Mutations in a minibinder against an alphaproteobacterial type VI secretion protein

A leucine on the open edge of a β-strand is the landmark of this site on the target, a type VI secretion protein from Alphaproteobacteria. Around it, loops present hydrophobic side chains interspersed with lysines. The binder is a 72-residue minibinder.

Target sequence: MSIPIVTMASLAQCPHAIPATLISSATKVLVMGAPPMVMGDKGLVAGCPFQLPGPTPSPCVTLMLTGASSKILVEGKPVLKMNPGDMGVAATQAPQGPVIWVNVQAKVLAT

Starting binder sequence: GPREELDNFASQINDAYIDDGYILLRRRDFVEDGIEYTELFYRGKDGRNYVAIFAFDEKEDRIYLEFYELPQ

Here is the predicted structure of the unmutated complex.
Amino acid sequence: MSIPIVTMASLAQCPHAIPATLISSATKVLVMGAPPMVMGDKGLVAGCPFQLPGPTPSPCVTLMLTGASSKILVEGKPVLKMNPGDMGVAATQAPQGPVIWVNVQAKVLAT
Amino acid sequence: GPREELDNFASQINDAYIDDGYILLRRRDFVEDGIEYTELFYRGKDGRNYVAIFAFDEKEDRIYLEFYELPQ
């Protein structure tokens, strides 16, 4: 099944609807005008207000992206595609819920 | 070199699309205004025609990849 490649131009949110800044390490390729995300690249979240009961602050700080392509490498690393397992995480590495993909280019796909 | 890097990336993209059931109809390689291009023309599983356009801008040392459905 083909799934869109995630680029820096994608709009992603943590599970609590806070937009992330996507940071791509790719410098040599543009996909539909933006650098693709590759394995190891993360999203950064600032200002997530989430609290556990208590209340105990537990804000999302990164997006852990897990959709590595099996076929397509950019600069030696698999490109990332959207994956249901993409996760917002707290500074403790605790999973906070799934990434919300608000907008991703739909033309260039990967398996 | 630029052509070599473009060929390698285009080969990987083609392999992924072939594995997804696309049929490669044609490949064009050319140079225009000092920019290396490769176009891969496909028939999709839906019976529609598509093009993957690769460009290497040597000035910026980058590959651009775009993918479009061709008009009917």
């Amino acid at each position: 099944m083909s799934i869109p490649i995630v680029t820096m131009a994608s709009l992603a949110q943590c599970p609590h609807a806070i937009p992330a800044t996507l940071i791509s390490s790719a410098t040599k390729v543009l996909v539909m005008g933006a650098p693709p995300m590759v394995m190891g690249d993360k999203g950064l979240v600032a200002g997530c207000p989430f609290q556990l009961p208590g209340p105990t602050p537990s804000p999302c700080v990164t997006l852990m992206l897990t959709g590595a392509s099996s076929k397509i490498l950019v600069e030696g690393k698999p490109v990332l595609k959207m994956n249901p397992g993409d996760m917002g995480v707290a500074a403790t590495q605790a999973p906070q819920g799934p990434v919300i993909w608000v907008n991703v280019q739909a033309k260039v796909l990967a398996t | 070199g630029p052509r070599e890097e473009l060929d390698n990336f285009a080969s990987q993209i083609n392999d992924a699309y072939i594995d997804d059931g696309y049929i490669l109809l044609r490949r064009r390689d050319f140079v225009e205004d000092g920019i290396e291009y490769t176009e891969l023309f496909y028939r999709g599983k839906d019976g529609r025609n598509y093009v993957a356009i690769f460009a290497f801008d040597e000035k910026e040392d980058r590959i651009y990849l775009e993918f479009y459905e061709l008009p009917q």

All structures and outcomes here reflect a prediction model's view of the interface, and none is a laboratory measurement.

Initially, binder strand 4 pairs with the target's edge, with backbone hydrogen bonds running from I63 and L65 to target K28, L30 and M32. Binder helix 1 lies against target K71 to V74 and reaches L109. Each step mutates the parent sequence, meaning the best design so far, and is compared with it.

Step 1. R62->Y and L65->F, applied to strand 4, yield a much looser predicted binder. In the parent sequence, R62 rests against target K28 and L30, and the L65 side chain meets target V108. The variant cannot be placed reliably, so neither new aromatic ring can be singled out, and both are dropped.

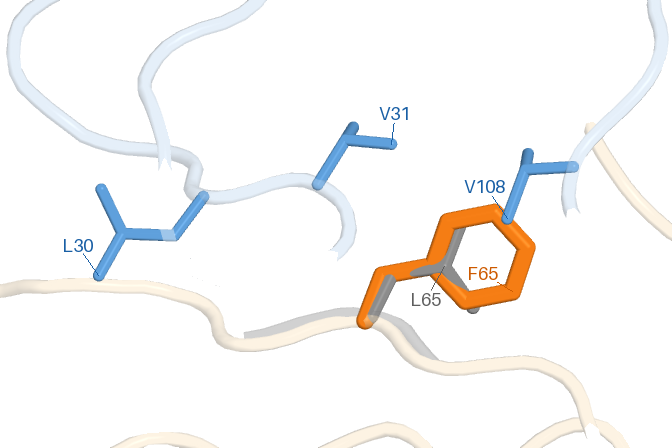
L65->F near target L30, V31 and V108, with the old side chain gray, the new one orange and target residues blue. Only one of the repeated predictions is pictured each time, with dashes for its possible hydrogen bonds; the text counts only contacts that most of the models share.

Step 2. The model estimates that Y17->L in helix 1 and D61->Y in strand 4 diminish binding. Leucine cannot supply the hydrogen bond that Y17 gives the target L109 backbone, and tyrosine lacks the charge for the salt bridge to target K28. Either loss could matter, although the new geometry is uncertain. The parent sequence stands.

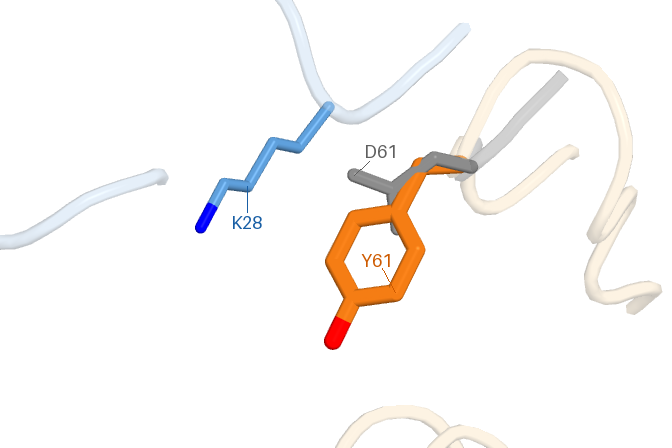
D61->Y beside target K28.

Step 3. If F9->K, D61->Y and Y64->L are made, binding is likely to be far poorer. Binder F9, in helix 1, covers target V29 and V74, where a charged lysine would probably be costly to bury. The salt bridge to target K28 and the ring against L30 are also removed. No dependable pose separates these effects, and nothing is kept.

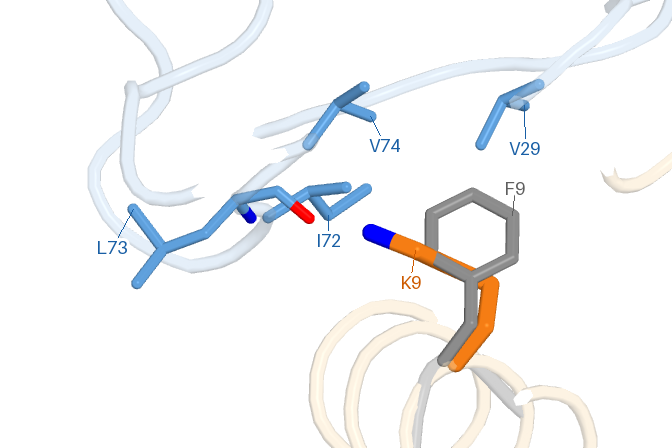
F9->K overlaid on the parent pose, with target V29, I72, L73 and V74.

Step 4. Should helix 1 carry Q12->I, A16->W and D20->I, predicted affinity falls sharply. Originally, Q12 hydrogen-bonds to the target L73 backbone, A16 grazes target I72 and T111, and D20 adjoins target S2. Lost polar groups or crowding by tryptophan could explain why the model finds no convincing fit. The set is discarded.

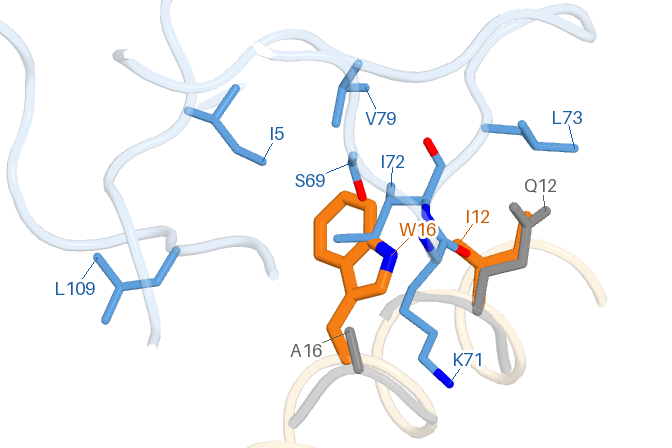
A16->W and Q12->I on the parent pose, near target K71, I72, L73 and L109.

Step 5. Incorporating R62->E alone is expected to reduce affinity greatly. The binder's arginine lies along target K28 and L30. Glutamate might seem a natural partner for the lysine, but it gives no well-defined complex, which suggests that arginine's reach and packing count for more than charge pairing here. R62 stays.

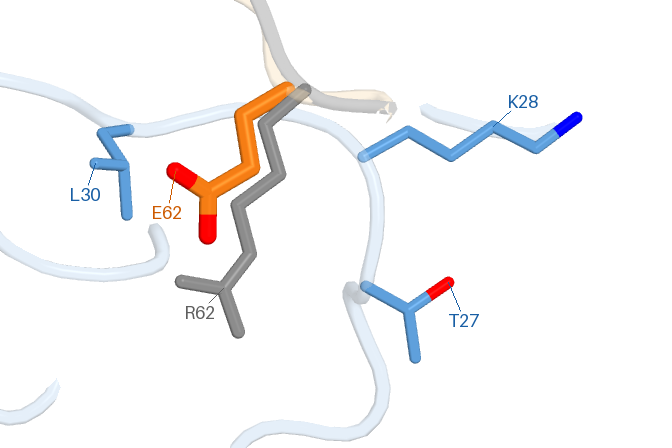
R62->E with target T27, K28 and L30.

Step 6. The mutations are Q12->S, Y22->F and F67->D, and the modelled hold on the target is much looser. Serine may be too short to reach the target L73 backbone, and aspartate removes the strand 4 ring that leans on target K107. Binder Y22, in a loop, only brushes target L109. The variant's placement is unresolved, and it is set aside.

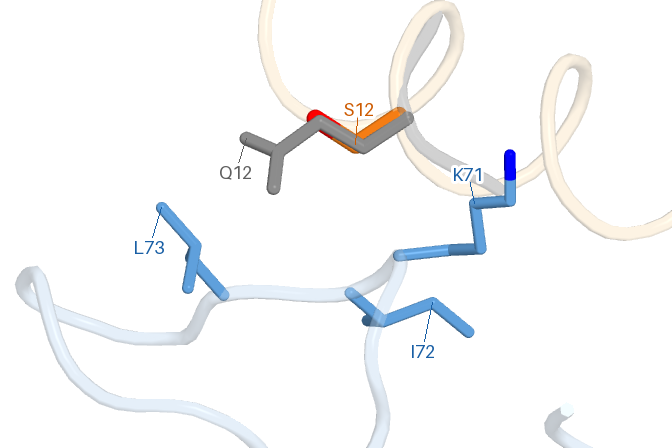
Q12->S superimposed on the parent pose, beside target K71, I72 and L73.

Step 7. R62->E and E66->K together yield a far weaker binder in the prediction. These charge reversals on strand 4 alter side chains that meet target K28, L30 and M32, and no credible pose results. Since R62->E is already damaging alone, little can be inferred about E66->K. Neither is retained.

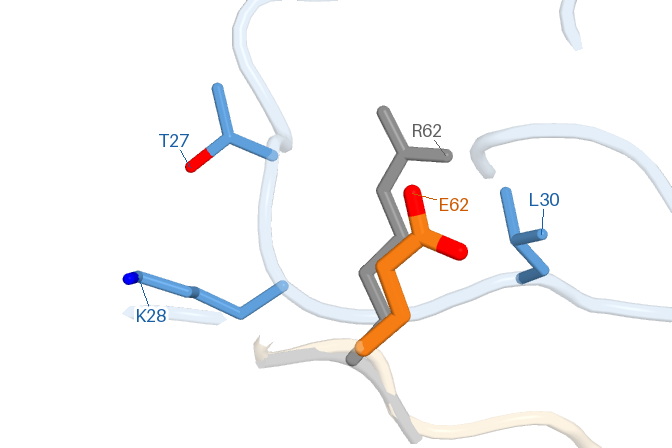
R62->E laid onto the parent pose, with target T27, K28 and L30.

Step 8. By the model's estimate, L65->A greatly diminishes binding. Binder L65 pairs through its backbone with target L30 and M32 while its side chain touches V108. Alanine keeps the same backbone groups, yet the complex becomes uncertain, so strand pairing appears to need hydrophobic packing alongside it. The parent sequence is unchanged.

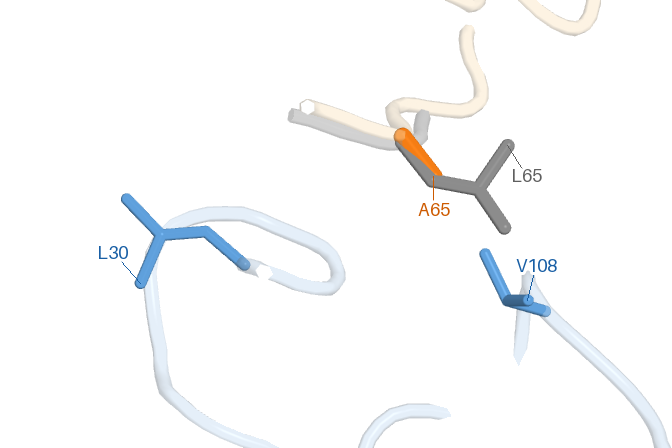
L65->A near target L30 and V108.

Step 9. With D20->W, Y22->F and L65->V, binding is likely to be much poorer. Valine may fall short of target V108, as alanine presumably does. However, a bulky tryptophan also arrives beside target S2, and a hydroxyl is lost near L109. Without a trustworthy pose the cause stays open, and all three are dropped.

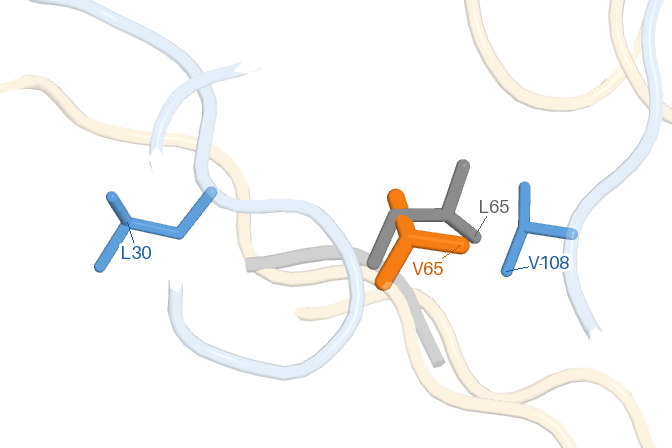
L65->V with target L30 and V108.

Step 10. Should the binder carry Y17->H and Y64->I, its computed affinity rises greatly. Where Y17 bonded to the target L109 backbone, H17 bonds to the K107 backbone and nestles against V108 and L109, suggesting that the smaller polar ring suits this loop. I64 keeps only a faint contact with target L30. Binder A16 gains packing against target L109, and D19 trades its salt bridge with target K71 for a hydrogen bond to S2. Binder D61 and E66 lose their packing against target K28 and M32. Both mutations enter the parent sequence.

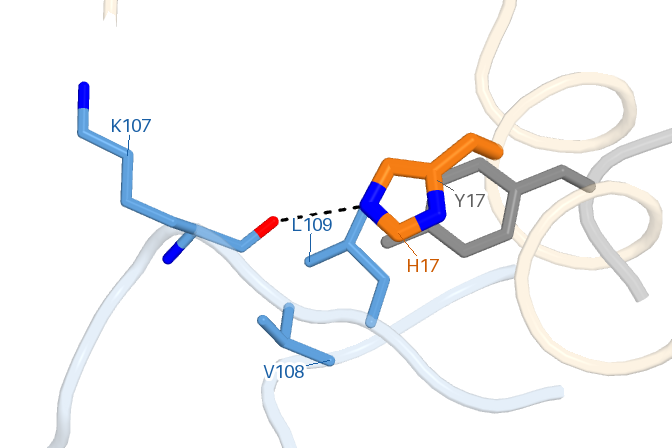
Y17->H beside target K107, V108 and L109.

Step 11. Incorporating I13->Y and A16->L in helix 1 is predicted to reduce affinity severely. L16 reaches target K71, I72, A110 and T111, while Y13, like the isoleucine before it, makes only glancing contact. The binder shifts, and H17 loses its hold on target K107 to L109. The added bulk may displace the helix, and the pair is rejected.

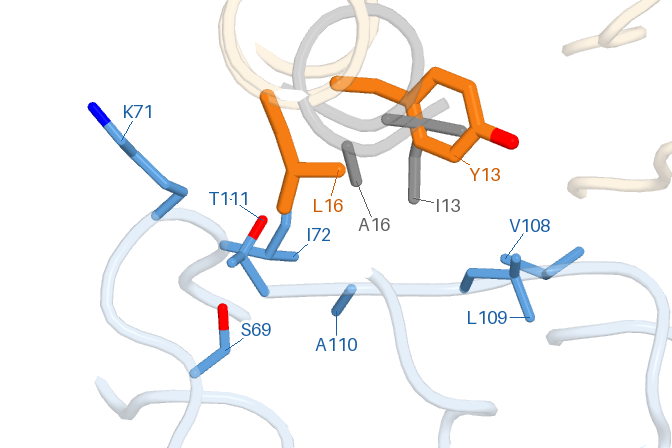
A16->L and I13->Y among target K71, I72 and V108 to T111.

Step 12. Strand 4 receives R62->V and F67->V, and the modelled hold becomes much looser. V62 still meets target K28 but exchanges L30 for V29, while V67 keeps target K107 and adds V108. These contacts do not explain so large a loss, although valines presumably bury less surface. Neither is carried forward.

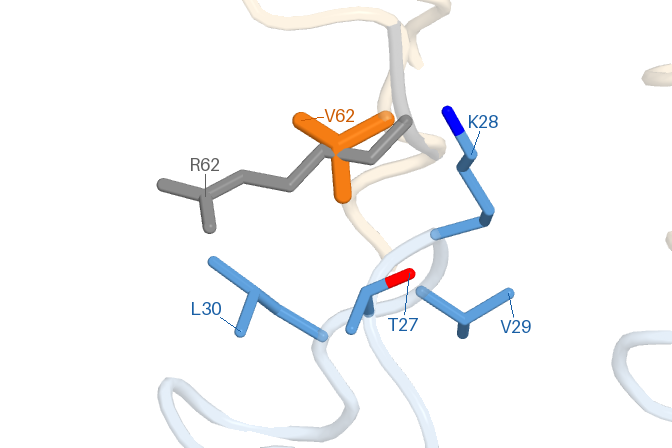
R62->V near target T27, K28, V29 and L30.

Step 13. I64->Y, which restores the original strand 4 residue, yields a tighter predicted binder. Tyrosine again covers target L30, probably because its ring reaches farther than isoleucine. Binder I13 and D61 regain packing against target I72 and K28, while A16 loses it against L109. The reversion is kept. The parent sequence now differs from the start only by Y17->H, which isolates histidine as beneficial.

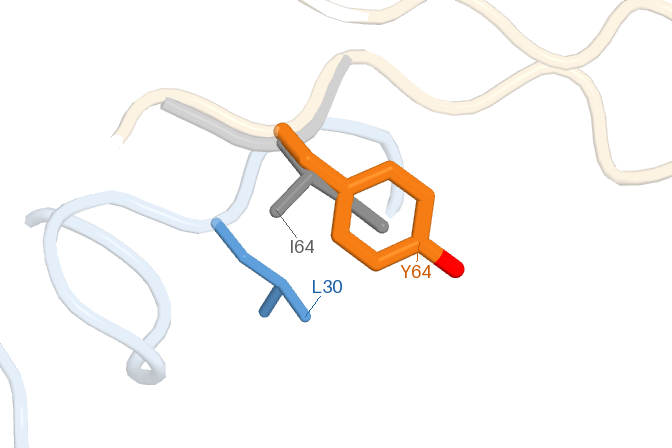
I64->Y beside target L30.

Step 14. The model estimates that I13->L and I63->V strongly diminish binding. Binder I13 sits against target I72, and I63 pairs through its backbone with target K28 and L30. Both mutations are conservative, yet no reliable complex emerges, so exact side-chain shape seems to matter at one or both positions. The isoleucines remain.

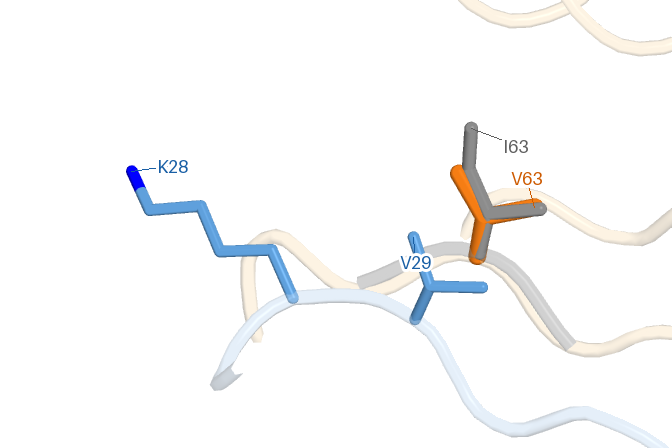
I63->V overlaid on the parent pose, with target K28 and V29.

Step 15. If A16->Q, D57->K and L65->F are made, binding is likely to be better. A16 touched target A110 and made a backbone hydrogen bond to S2, whereas Q16 lies against I72, A110 and T111 and hydrogen-bonds to T111, including its backbone. F65 preserves the strand pairing and adds target V31 to its contact with V108. K57, in strand 3, makes no steady target contact, and neither did D57. Binder D19 recovers its salt bridge to target K71 and D20 bonds to target S2, although F9 and Q12 leave target I72 and H17 loses its bond to K107. Polar bonding and fuller packing plausibly both contribute, but no mutation is isolated. All three are adopted.

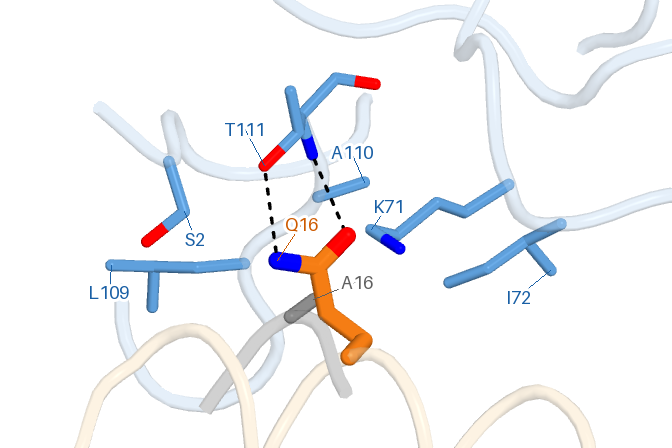
A16->Q with target S2, K71, I72 and L109 to T111.

Step 16. Should the binder carry F9->Y, Q16->M and E66->L, its expected affinity falls steeply. Methionine cannot reproduce glutamine's hydrogen bonds to target T111, tyrosine brings a hydroxyl toward the nonpolar target V29, and leucine replaces the glutamate beside target M32. The model cannot settle on a pose that would distinguish these effects, and the parent sequence stands.

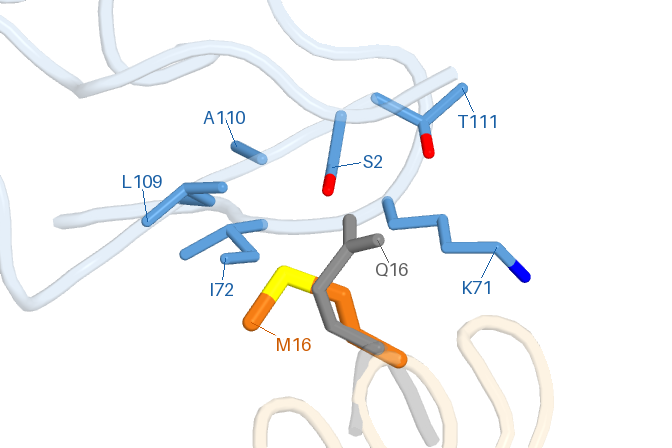
Q16->M on the parent pose, near target I72, A110 and T111.

Step 17. Incorporating Q16->Y, F65->V and F67->N is predicted to reduce affinity greatly. The binder gives up the amide that bonds to target T111 and the ring that spans V31 and V108. These seem likelier causes than the loss of F67, which now only skims the target, but the variant's geometry is uncertain. None is kept.

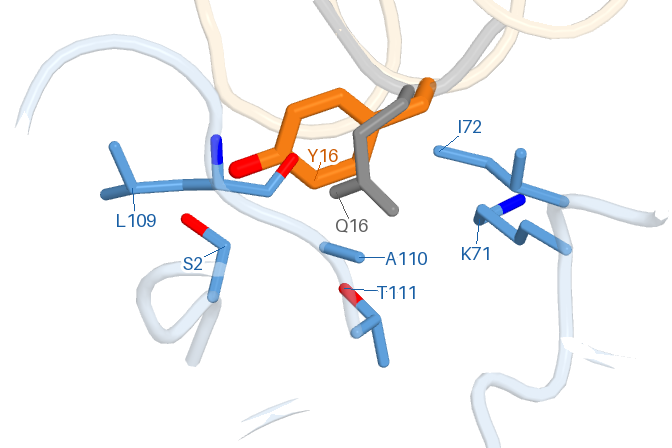
Q16->Y superimposed on the parent pose, near target I72, A110 and T111.

Step 18. The mutation is Y68->F in strand 4, and the modelled hold is about the same. Y68 rests against target M32, whereas F68 has no lasting contact, suggesting that the hydroxyl and this peripheral packing contribute little. The parent sequence keeps Y68.

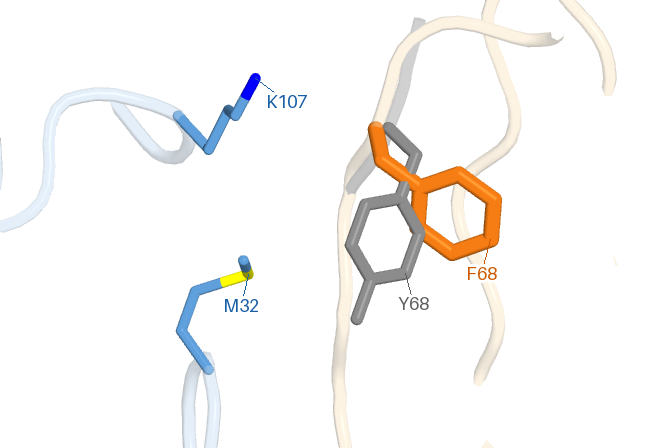
Y68->F with target M32 and K107.

The best design is that of step 15, which carries A16->Q, Y17->H, D57->K and L65->F. It has a confidently modelled interface and is predicted to bind far better than the starting design.

Final binder sequence: GPREELDNFASQINDQHIDDGYILLRRRDFVEDGIEYTELFYRGKDGRNYVAIFAFKEKEDRIYFEFYELPQ

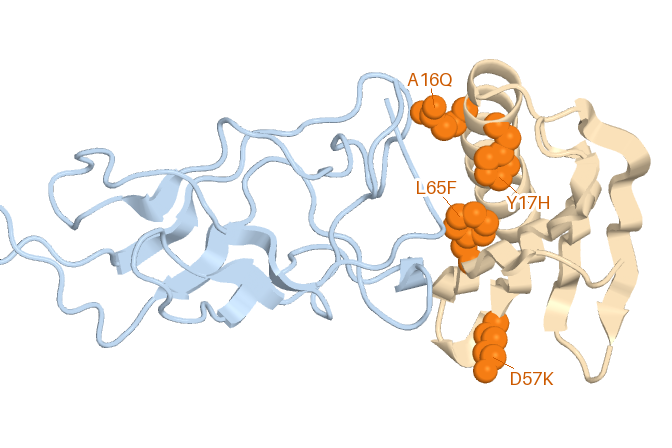
The final complex, with the target pale blue, the binder pale orange and side chains that differ from the start as orange spheres.

The predictions favor a binder that pairs a strand with target K28 to M32 through the backbone of positions 63 and 65, and supports that pairing with side-chain packing. Binder position 65 calls for a large hydrophobic residue, leucine or phenylalanine, directed at target V108. Phenylalanine's presence in the best design hints that the loss in step 1 stems from R62->Y or from the different sequence background. Arginine is preferred at 62, along target K28, and tyrosine at 64, over target L30. Binder D61 and D19 pair with target K28 and K71, though neither is tested alone.

On the helix, the favored arrangement sets nonpolar F9 and I13 against target V29 and I72, with glutamines at 12 and 16 offering hydrogen bonds to target L73 and T111. Histidine is preferred to tyrosine at 17, even though its bond to target K107 does not persist in the final model. The clearest things to avoid are glutamate at 62, alanine at 65 and isoleucine at 64. Combined mutations argue more tentatively against a charge at 9, reshaped isoleucines at 13 and 63, valine at 65, and bulky hydrophobic or aromatic side chains at 16.